Mutating a nanobody against a DUF2493 protein

The target is a DUF2493 domain-containing protein from Pseudomonadota: MRLLICAGRHYADSGHCRRVLDAFQRAHPVRVLIHGGNRHLGGEIEEWAREQGIDLVRYPPNWQRHGKSAERLRNHFMLRDSRPDVVIALPGGEDTEELLAQARAAGLQTLSLATPNTTHPL

The starting nanobody, numbered sequentially rather than by an antibody scheme, is: EVQLVESGGGLVQPGRSLTLSCAASGFTFSSYWMGWYRQAPGKQRELVAAIFDEIILYADSVKGRFTISRDNAKNSIYLQMNSLRPEDTALYYCARGAQYNGRDGPVWGQGTQVTVSS

Structure prediction before any mutation:
Amino acid sequence: MRLLICAGRHYADSGHCRRVLDAFQRAHPVRVLIHGGNRHLGGEIEEWAREQGIDLVRYPPNWQRHGKSAERLRNHFMLRDSRPDVVIALPGGEDTEELLAQARAAGLQTLSLATPNTTHPL
Amino acid sequence: EVQLVESGGGLVQPGRSLTLSCAASGFTFSSYWMGWYRQAPGKQRELVAAIFDEIILYADSVKGRFTISRDNAKNSIYLQMNSLRPEDTALYYCARGAQYNGRDGPVWGQGTQVTVSS
Repeated sequence: MRLLICAGRHYADSGHCRRVLDAFQRAHPVRVLIHGGNRHLGGEIEEWAREQGIDLVRYPPNWQRHGKSAERLRNHFMLRDSRPDVVIALPGGEDTEELLAQARAAGLQTLSLATPNTTHPL
Repeated sequence: EVQLVESGGGLVQPGRSLTLSCAASGFTFSSYWMGWYRQAPGKQRELVAAIFDEIILYADSVKGRFTISRDNAKNSIYLQMNSLRPEDTALYYCARGAQYNGRDGPVWGQGTQVTVSS
């Protein structure tokens, strides 16, 4: 399976990220992990893939060439070039919405993490 | 023998709700991810929702309307479907995921029909 994973730029919970990846790998063996080079989580995602022996593909934005359009253009190229079987969105809200919108328009299966139903912090 | 038995499907009007149930037997329920898939006529089967320990995933088309839950004491999963639309019409399958080592393949139930029509 070719898995694309994305997260918001403020999502930094590496433990939660690993639990999601471990759970998904158990159910759907991943052969290729695709990501956009999230600054805070990109290293953790790549370390996890190396531990599992999974191939990595990274698609960083070209800020120098494209400025404020860099992420949108990267998302378009990433989806076409990497051909993911499934896209998983970790928490990110608006930060991940552009990618998810493009993935849905391309007919890709998109999965989003549910917010935990926490009624009380006790 | 591994068995998955779905129930709760039916004909409902748009905007209404249904709850699907899946009773599992013949395996250690807590050791596997569980999920709901659906297949509309002429379309490929798609994942609707999956539950795996504390991790819950939804297809974007149902997020905010559908809720998956698990009751380990009853070896069951549920799908609460709210605000149903005609495009939710499909045969809904309960599924148990494969194990990592490939010894246990995925298991499917027989499916339960959900039809959303006026």

All structures and binding outcomes here come from computation, and none has been measured.

The first design puts F52Y into the binder's CDR2 and ties with the starting sequence, which remains the template for further mutations. Neither version has a reliable predicted position on the target, so the added hydroxyl cannot be linked to any contact.

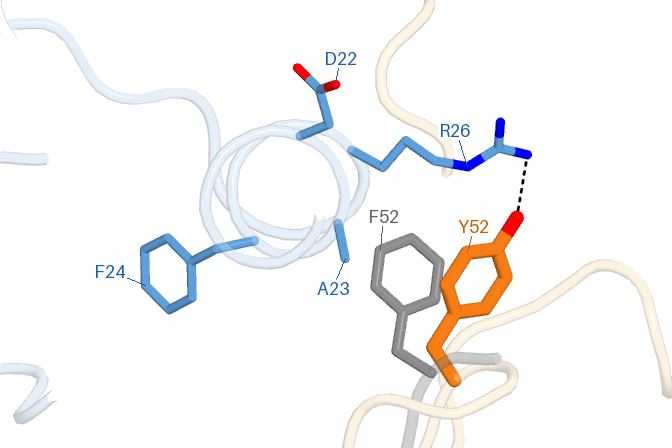
F52Y is shown with the old side chain in gray, the new one in orange, and target residues D22, A23, F24 and R26 in blue. Throughout, dashed lines are the polar contacts of just the one model drawn; only those that persist from model to model count as bonds in the text.

F52H+L57N underperforms in silico. Both mutations make hydrophobic CDR2 positions more polar, but the complex is too uncertain to interpret, and this design cannot separate their effects.

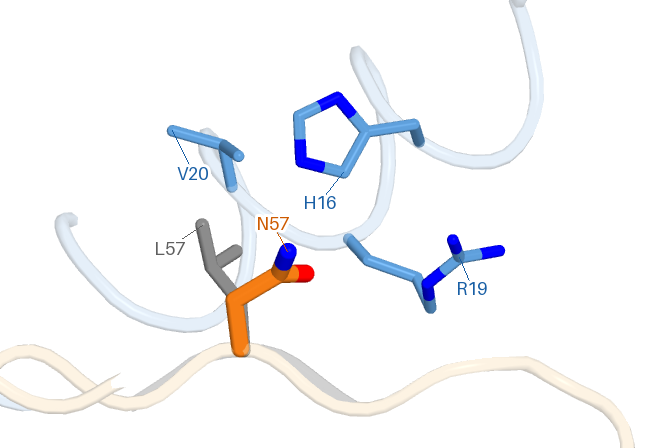
L57N appears near target H16, R19 and V20, with the old binder laid onto the new pose.

With Y58F, the modelled interaction stays about the same. This CDR2 position loses its hydroxyl and keeps its ring, and the binder's placement is still unresolved.

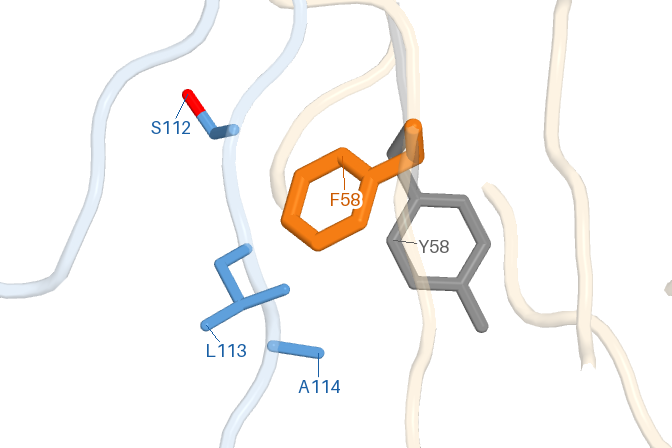
Y58F is shown beside target S112, L113 and A114.

E54R is inferior by the score. Reversing this CDR2 charge may be unfavorable near the target, though there are no dependable contacts to confirm it.

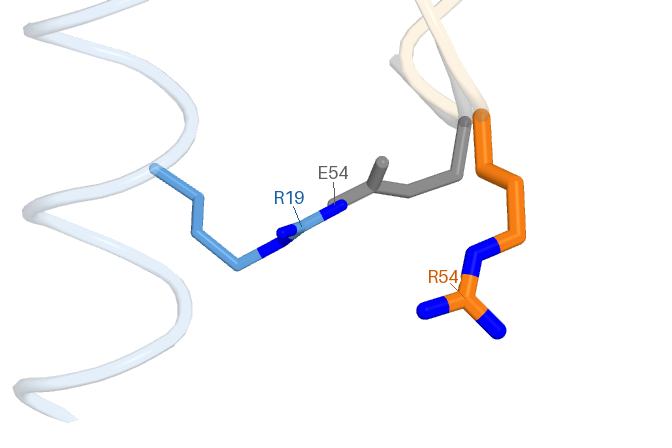
E54R is shown with target R19.

L57N on its own weakens the modelled interaction. Replacing leucine with a polar amide is therefore costly even without F52H. That suggests a preference for a hydrophobic side chain, although the docking remains uncertain.

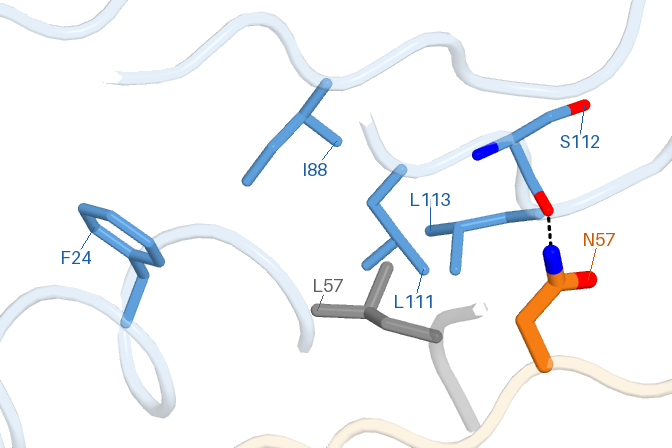
L57N appears with target F24, I88, L111, S112 and L113.

W33Q, in CDR1, outperforms the template in silico and is carried forward. The binder now has a credible placement, with Q33 lightly brushing A23, R26 and A27 on a target helix. A slim, polar glutamine may fit against this helix more easily than a bulky tryptophan does.

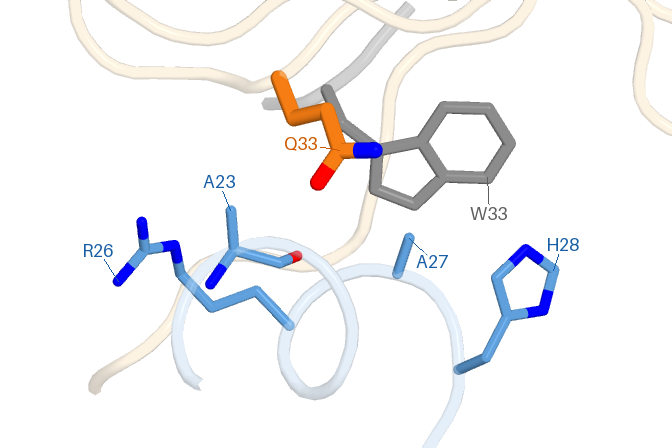
W33Q is shown beside target A23, R26, A27 and H28.

Q33R is far inferior by the score. Glutamine's light contacts give way to a complex that can no longer be placed with confidence. Arginine's length, or its positive charge near target R26, could be responsible.

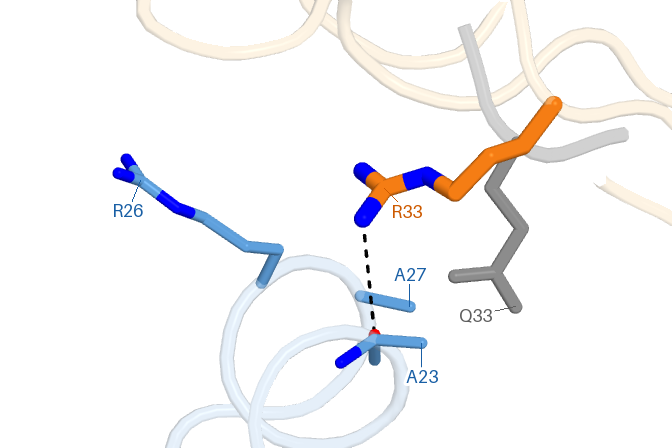
Q33R appears with target A23, R26 and A27.

After I55W, the modelled interaction gets weaker. In the template, this CDR2 isoleucine rests against target R19, V20 and A23, while with tryptophan the docking becomes unreliable. The large ring may be difficult to accommodate beside the helix.

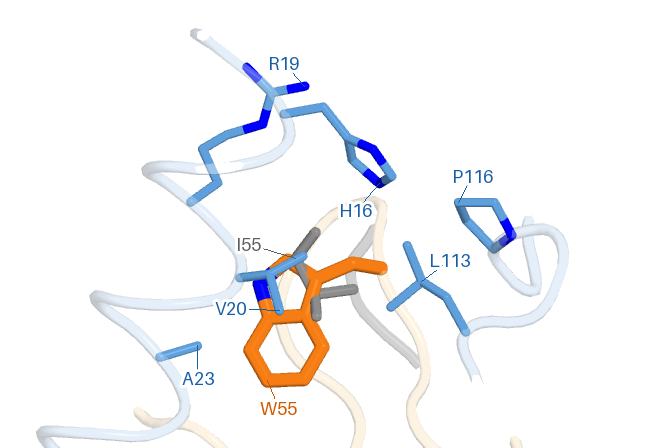
I55W is shown among target H16, R19, V20, A23, L113 and P116.

P106L, in CDR3, is superior by the score and joins W33Q in the template. Proline has no consistent contact with the target, whereas leucine just reaches its R26 and A27. Elsewhere, binder L57 gains packing against target A23 and F24, and binder A98 against target R26. The benefit may be partly indirect, since removing proline's backbone constraint could let the loop and its neighbors settle.

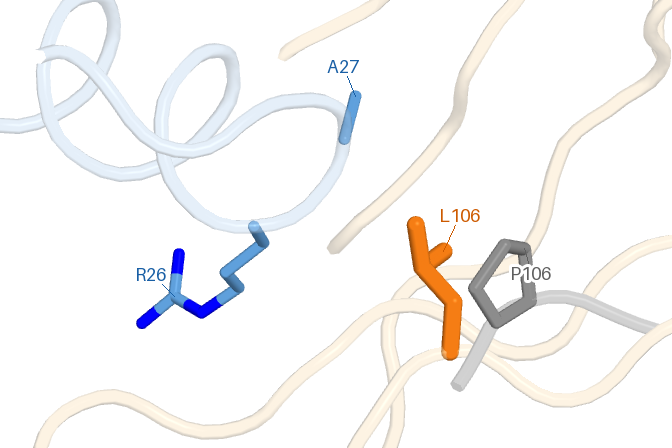
P106L appears beside target R26 and A27.

Y100F underperforms in silico. The CDR3 tyrosine lies against target Q25 and Q52 and hydrogen bonds to Q52, but phenylalanine keeps no lasting contact, suggesting that the hydroxyl holds the ring there. Binder I55 and L57 also lose their packing against target A23, and binder Y37 moves its hydrogen bond from the target's A27 backbone to H28.

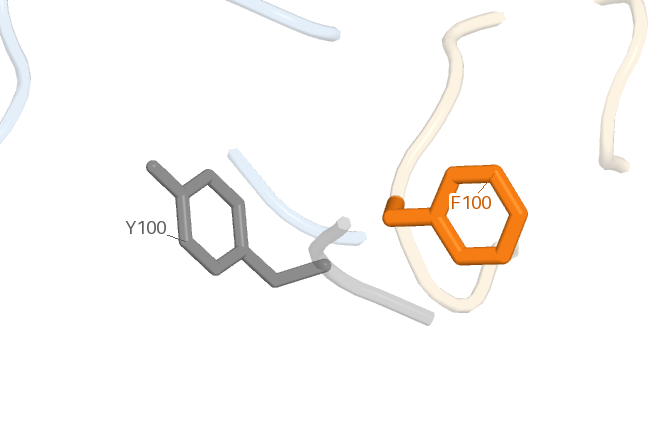
Y100F is shown with the old binder laid onto the new pose and no target residue close enough to draw.

E54R+L57V makes the modelled interaction much weaker. In the template, binder E54 forms a salt bridge with target R19, and binder L57 nestles against target A23, F24 and L113. The mutant has no trustworthy placement. Arginine could repel R19, consistent with the earlier E54R result, and the shorter valine may fall short of the hydrophobic patch, but their shares of the loss are unknown.

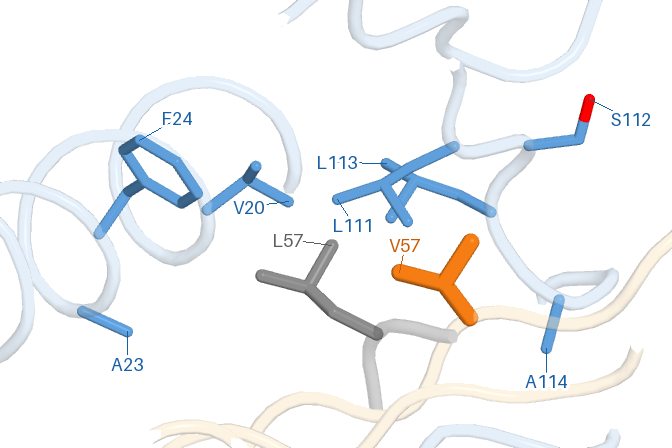
L57V appears with target residues including A23, F24, L111 and L113.

F52Y+N101R is about level by the score, and the template stays as it is. Either ring at binder position 52 leans on target R26, while neither asparagine nor arginine at CDR3 position 101 engages the target consistently.

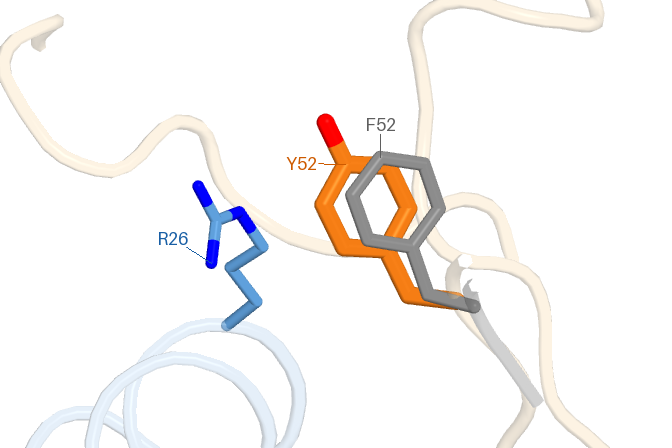
F52Y is shown beside target R26.

Y58K+N101R outperforms the template by a wide margin in silico, and both mutations are kept. Binder position 58 retains its backbone hydrogen bond to the backbone of target S112 but gives up tyrosine's packing against target A114. Binder R101 only grazes target E51. Target L113 also loses its packing with binder L57 and its backbone hydrogen bond with binder K63.

These contacts do not explain so large a gain, though the added positive charge may contribute. The neutral result for F52Y+N101R hints that K58 matters, but Y58K is not tested alone, so the credit belongs to the pair.

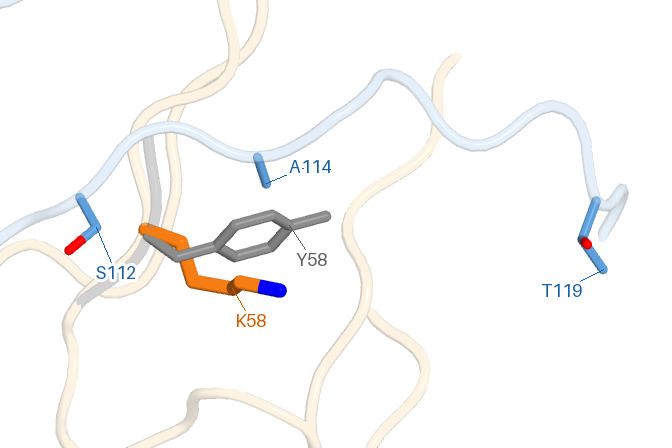
Y58K appears with target S112, A114 and T119.

With Q33M, the design is far inferior by the score. In the current template, Q33 sits against target A23 and R26 and hydrogen bonds to the A23 backbone. Methionine touches target A23 and A27 but cannot donate that bond. Binder I55 gains contact with target V20, while binder L47, L57 and D60 lose packing against target A27, A23 and L111, respectively. Taken with tryptophan and arginine, this suggests that the site favors glutamine's combination of modest size and neutral hydrogen bonding.

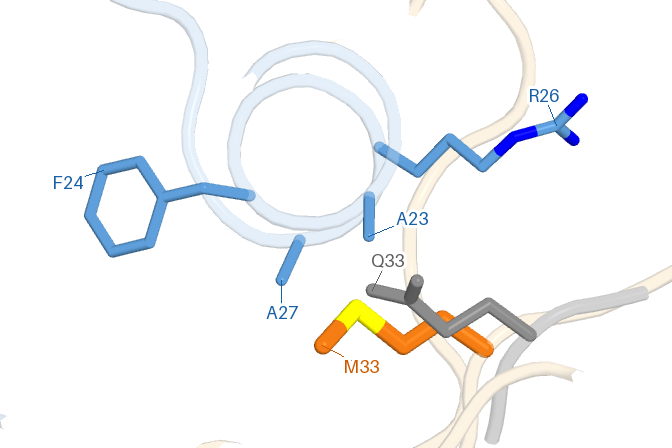
Q33M is shown beside target A23, F24, R26 and A27.

E54L+R101Q greatly weakens the modelled interaction. Leucine loses the salt bridge to target R19 and merely skims target P116, while glutamine loses the faint contact with target E51. The binder shifts: its Y37 trades the target's A27 backbone for H28, and its L47 and L57 come away from target A27 and A23. The missing salt bridge is a plausible cause, but R101Q may contribute too.

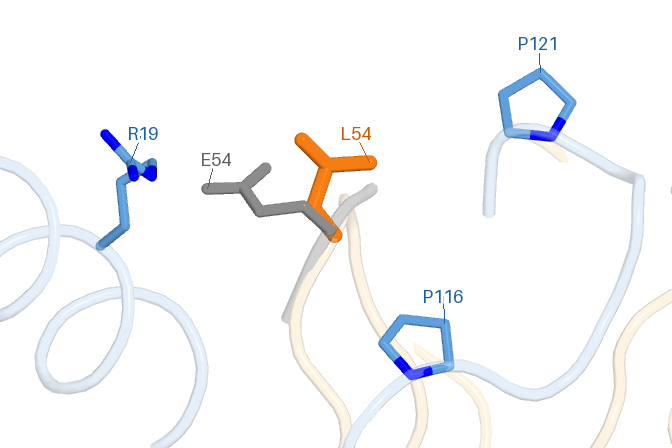
E54L appears with target R19, P116 and P121.

I55F underperforms in silico. Isoleucine lies against target R19, whereas phenylalanine meets target V20 and L113 in a shifted complex. Binder Y37 again switches to target H28, and binder Q33 and L47 lose packing against target R26 and A27. As with tryptophan, an aromatic ring here seems to disturb the wider fit.

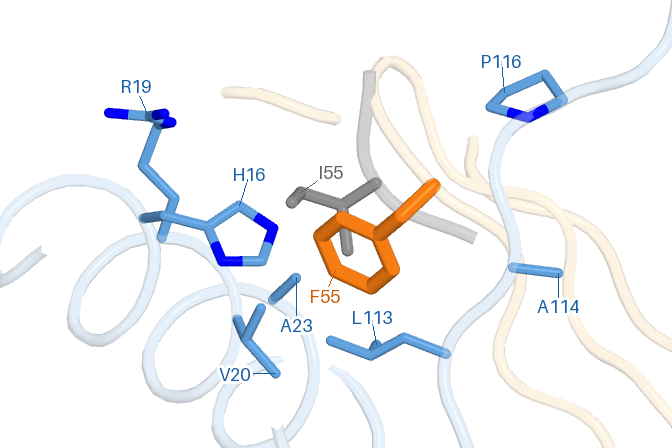
I55F is shown among target residues including R19, V20, A23 and L113.

K58D leaves the modelled interaction much weaker. The backbone hydrogen bond to target S112 survives, but the binder moves. Its Y37 and L47 lose their contacts with target A27, Y37 turns to target H28, and its F52 slides from target R26 to A23. A charge preference would fit the results for tyrosine, phenylalanine, lysine and aspartate at this position, although no direct charged partner is evident.

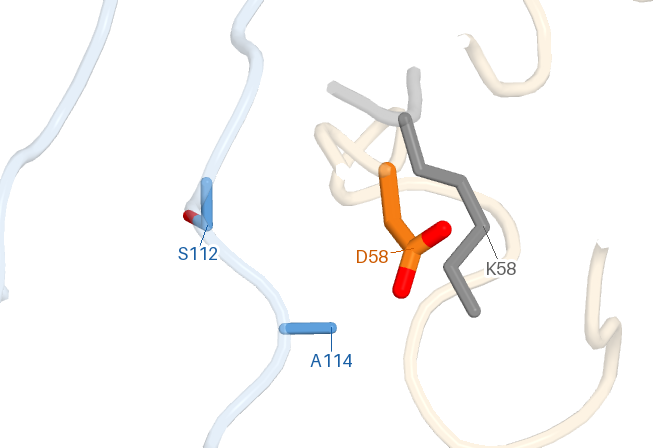
K58D appears beside target S112 and A114.

The best design overall is W33Q+Y58K+N101R+P106L, which is far superior to the start by the score and has a confidently predicted interface. Its sequence is: EVQLVESGGGLVQPGRSLTLSCAASGFTFSSYQMGWYRQAPGKQRELVAAIFDEIILKADSVKGRFTISRDNAKNSIYLQMNSLRPEDTALYYCARGAQYRGRDGLVWGQGTQVTVSS

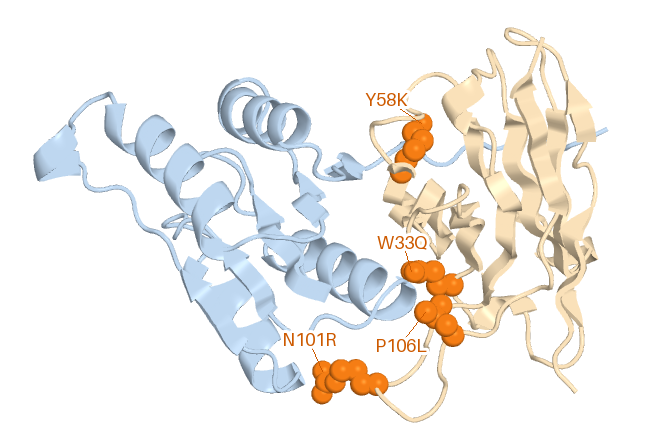
The final complex has the target in pale blue, the binder in pale orange, and side chains that differ from the start as orange spheres.

The predictions favor a binder that holds both the target helix spanning R19 to A27 and the strand around S112. Along the helix, they favor glutamine at binder position 33 to bond with the A23 backbone, an acidic E54 opposite R19, and aliphatic I55 and L57 against R19, A23 and F24. Target R26 takes an aromatic ring at binder position 52 and a backbone bond from binder A98, while binder Y37, L47 and L106 gather around target A27.

Along the strand and the adjoining loop, binder I56, K58 and D60 pair backbone to backbone with target A114, S112 and T110, and D60 adds a salt bridge to target R104. The predictions also favor keeping the binder's positive K58 and R101 together, along with the hydroxyl of Y100, although that residue is not among the final contacts. They disfavor tryptophan, arginine or methionine at 33, arginine at 54, aromatic bulk at 55, asparagine at 57 and aspartate at 58.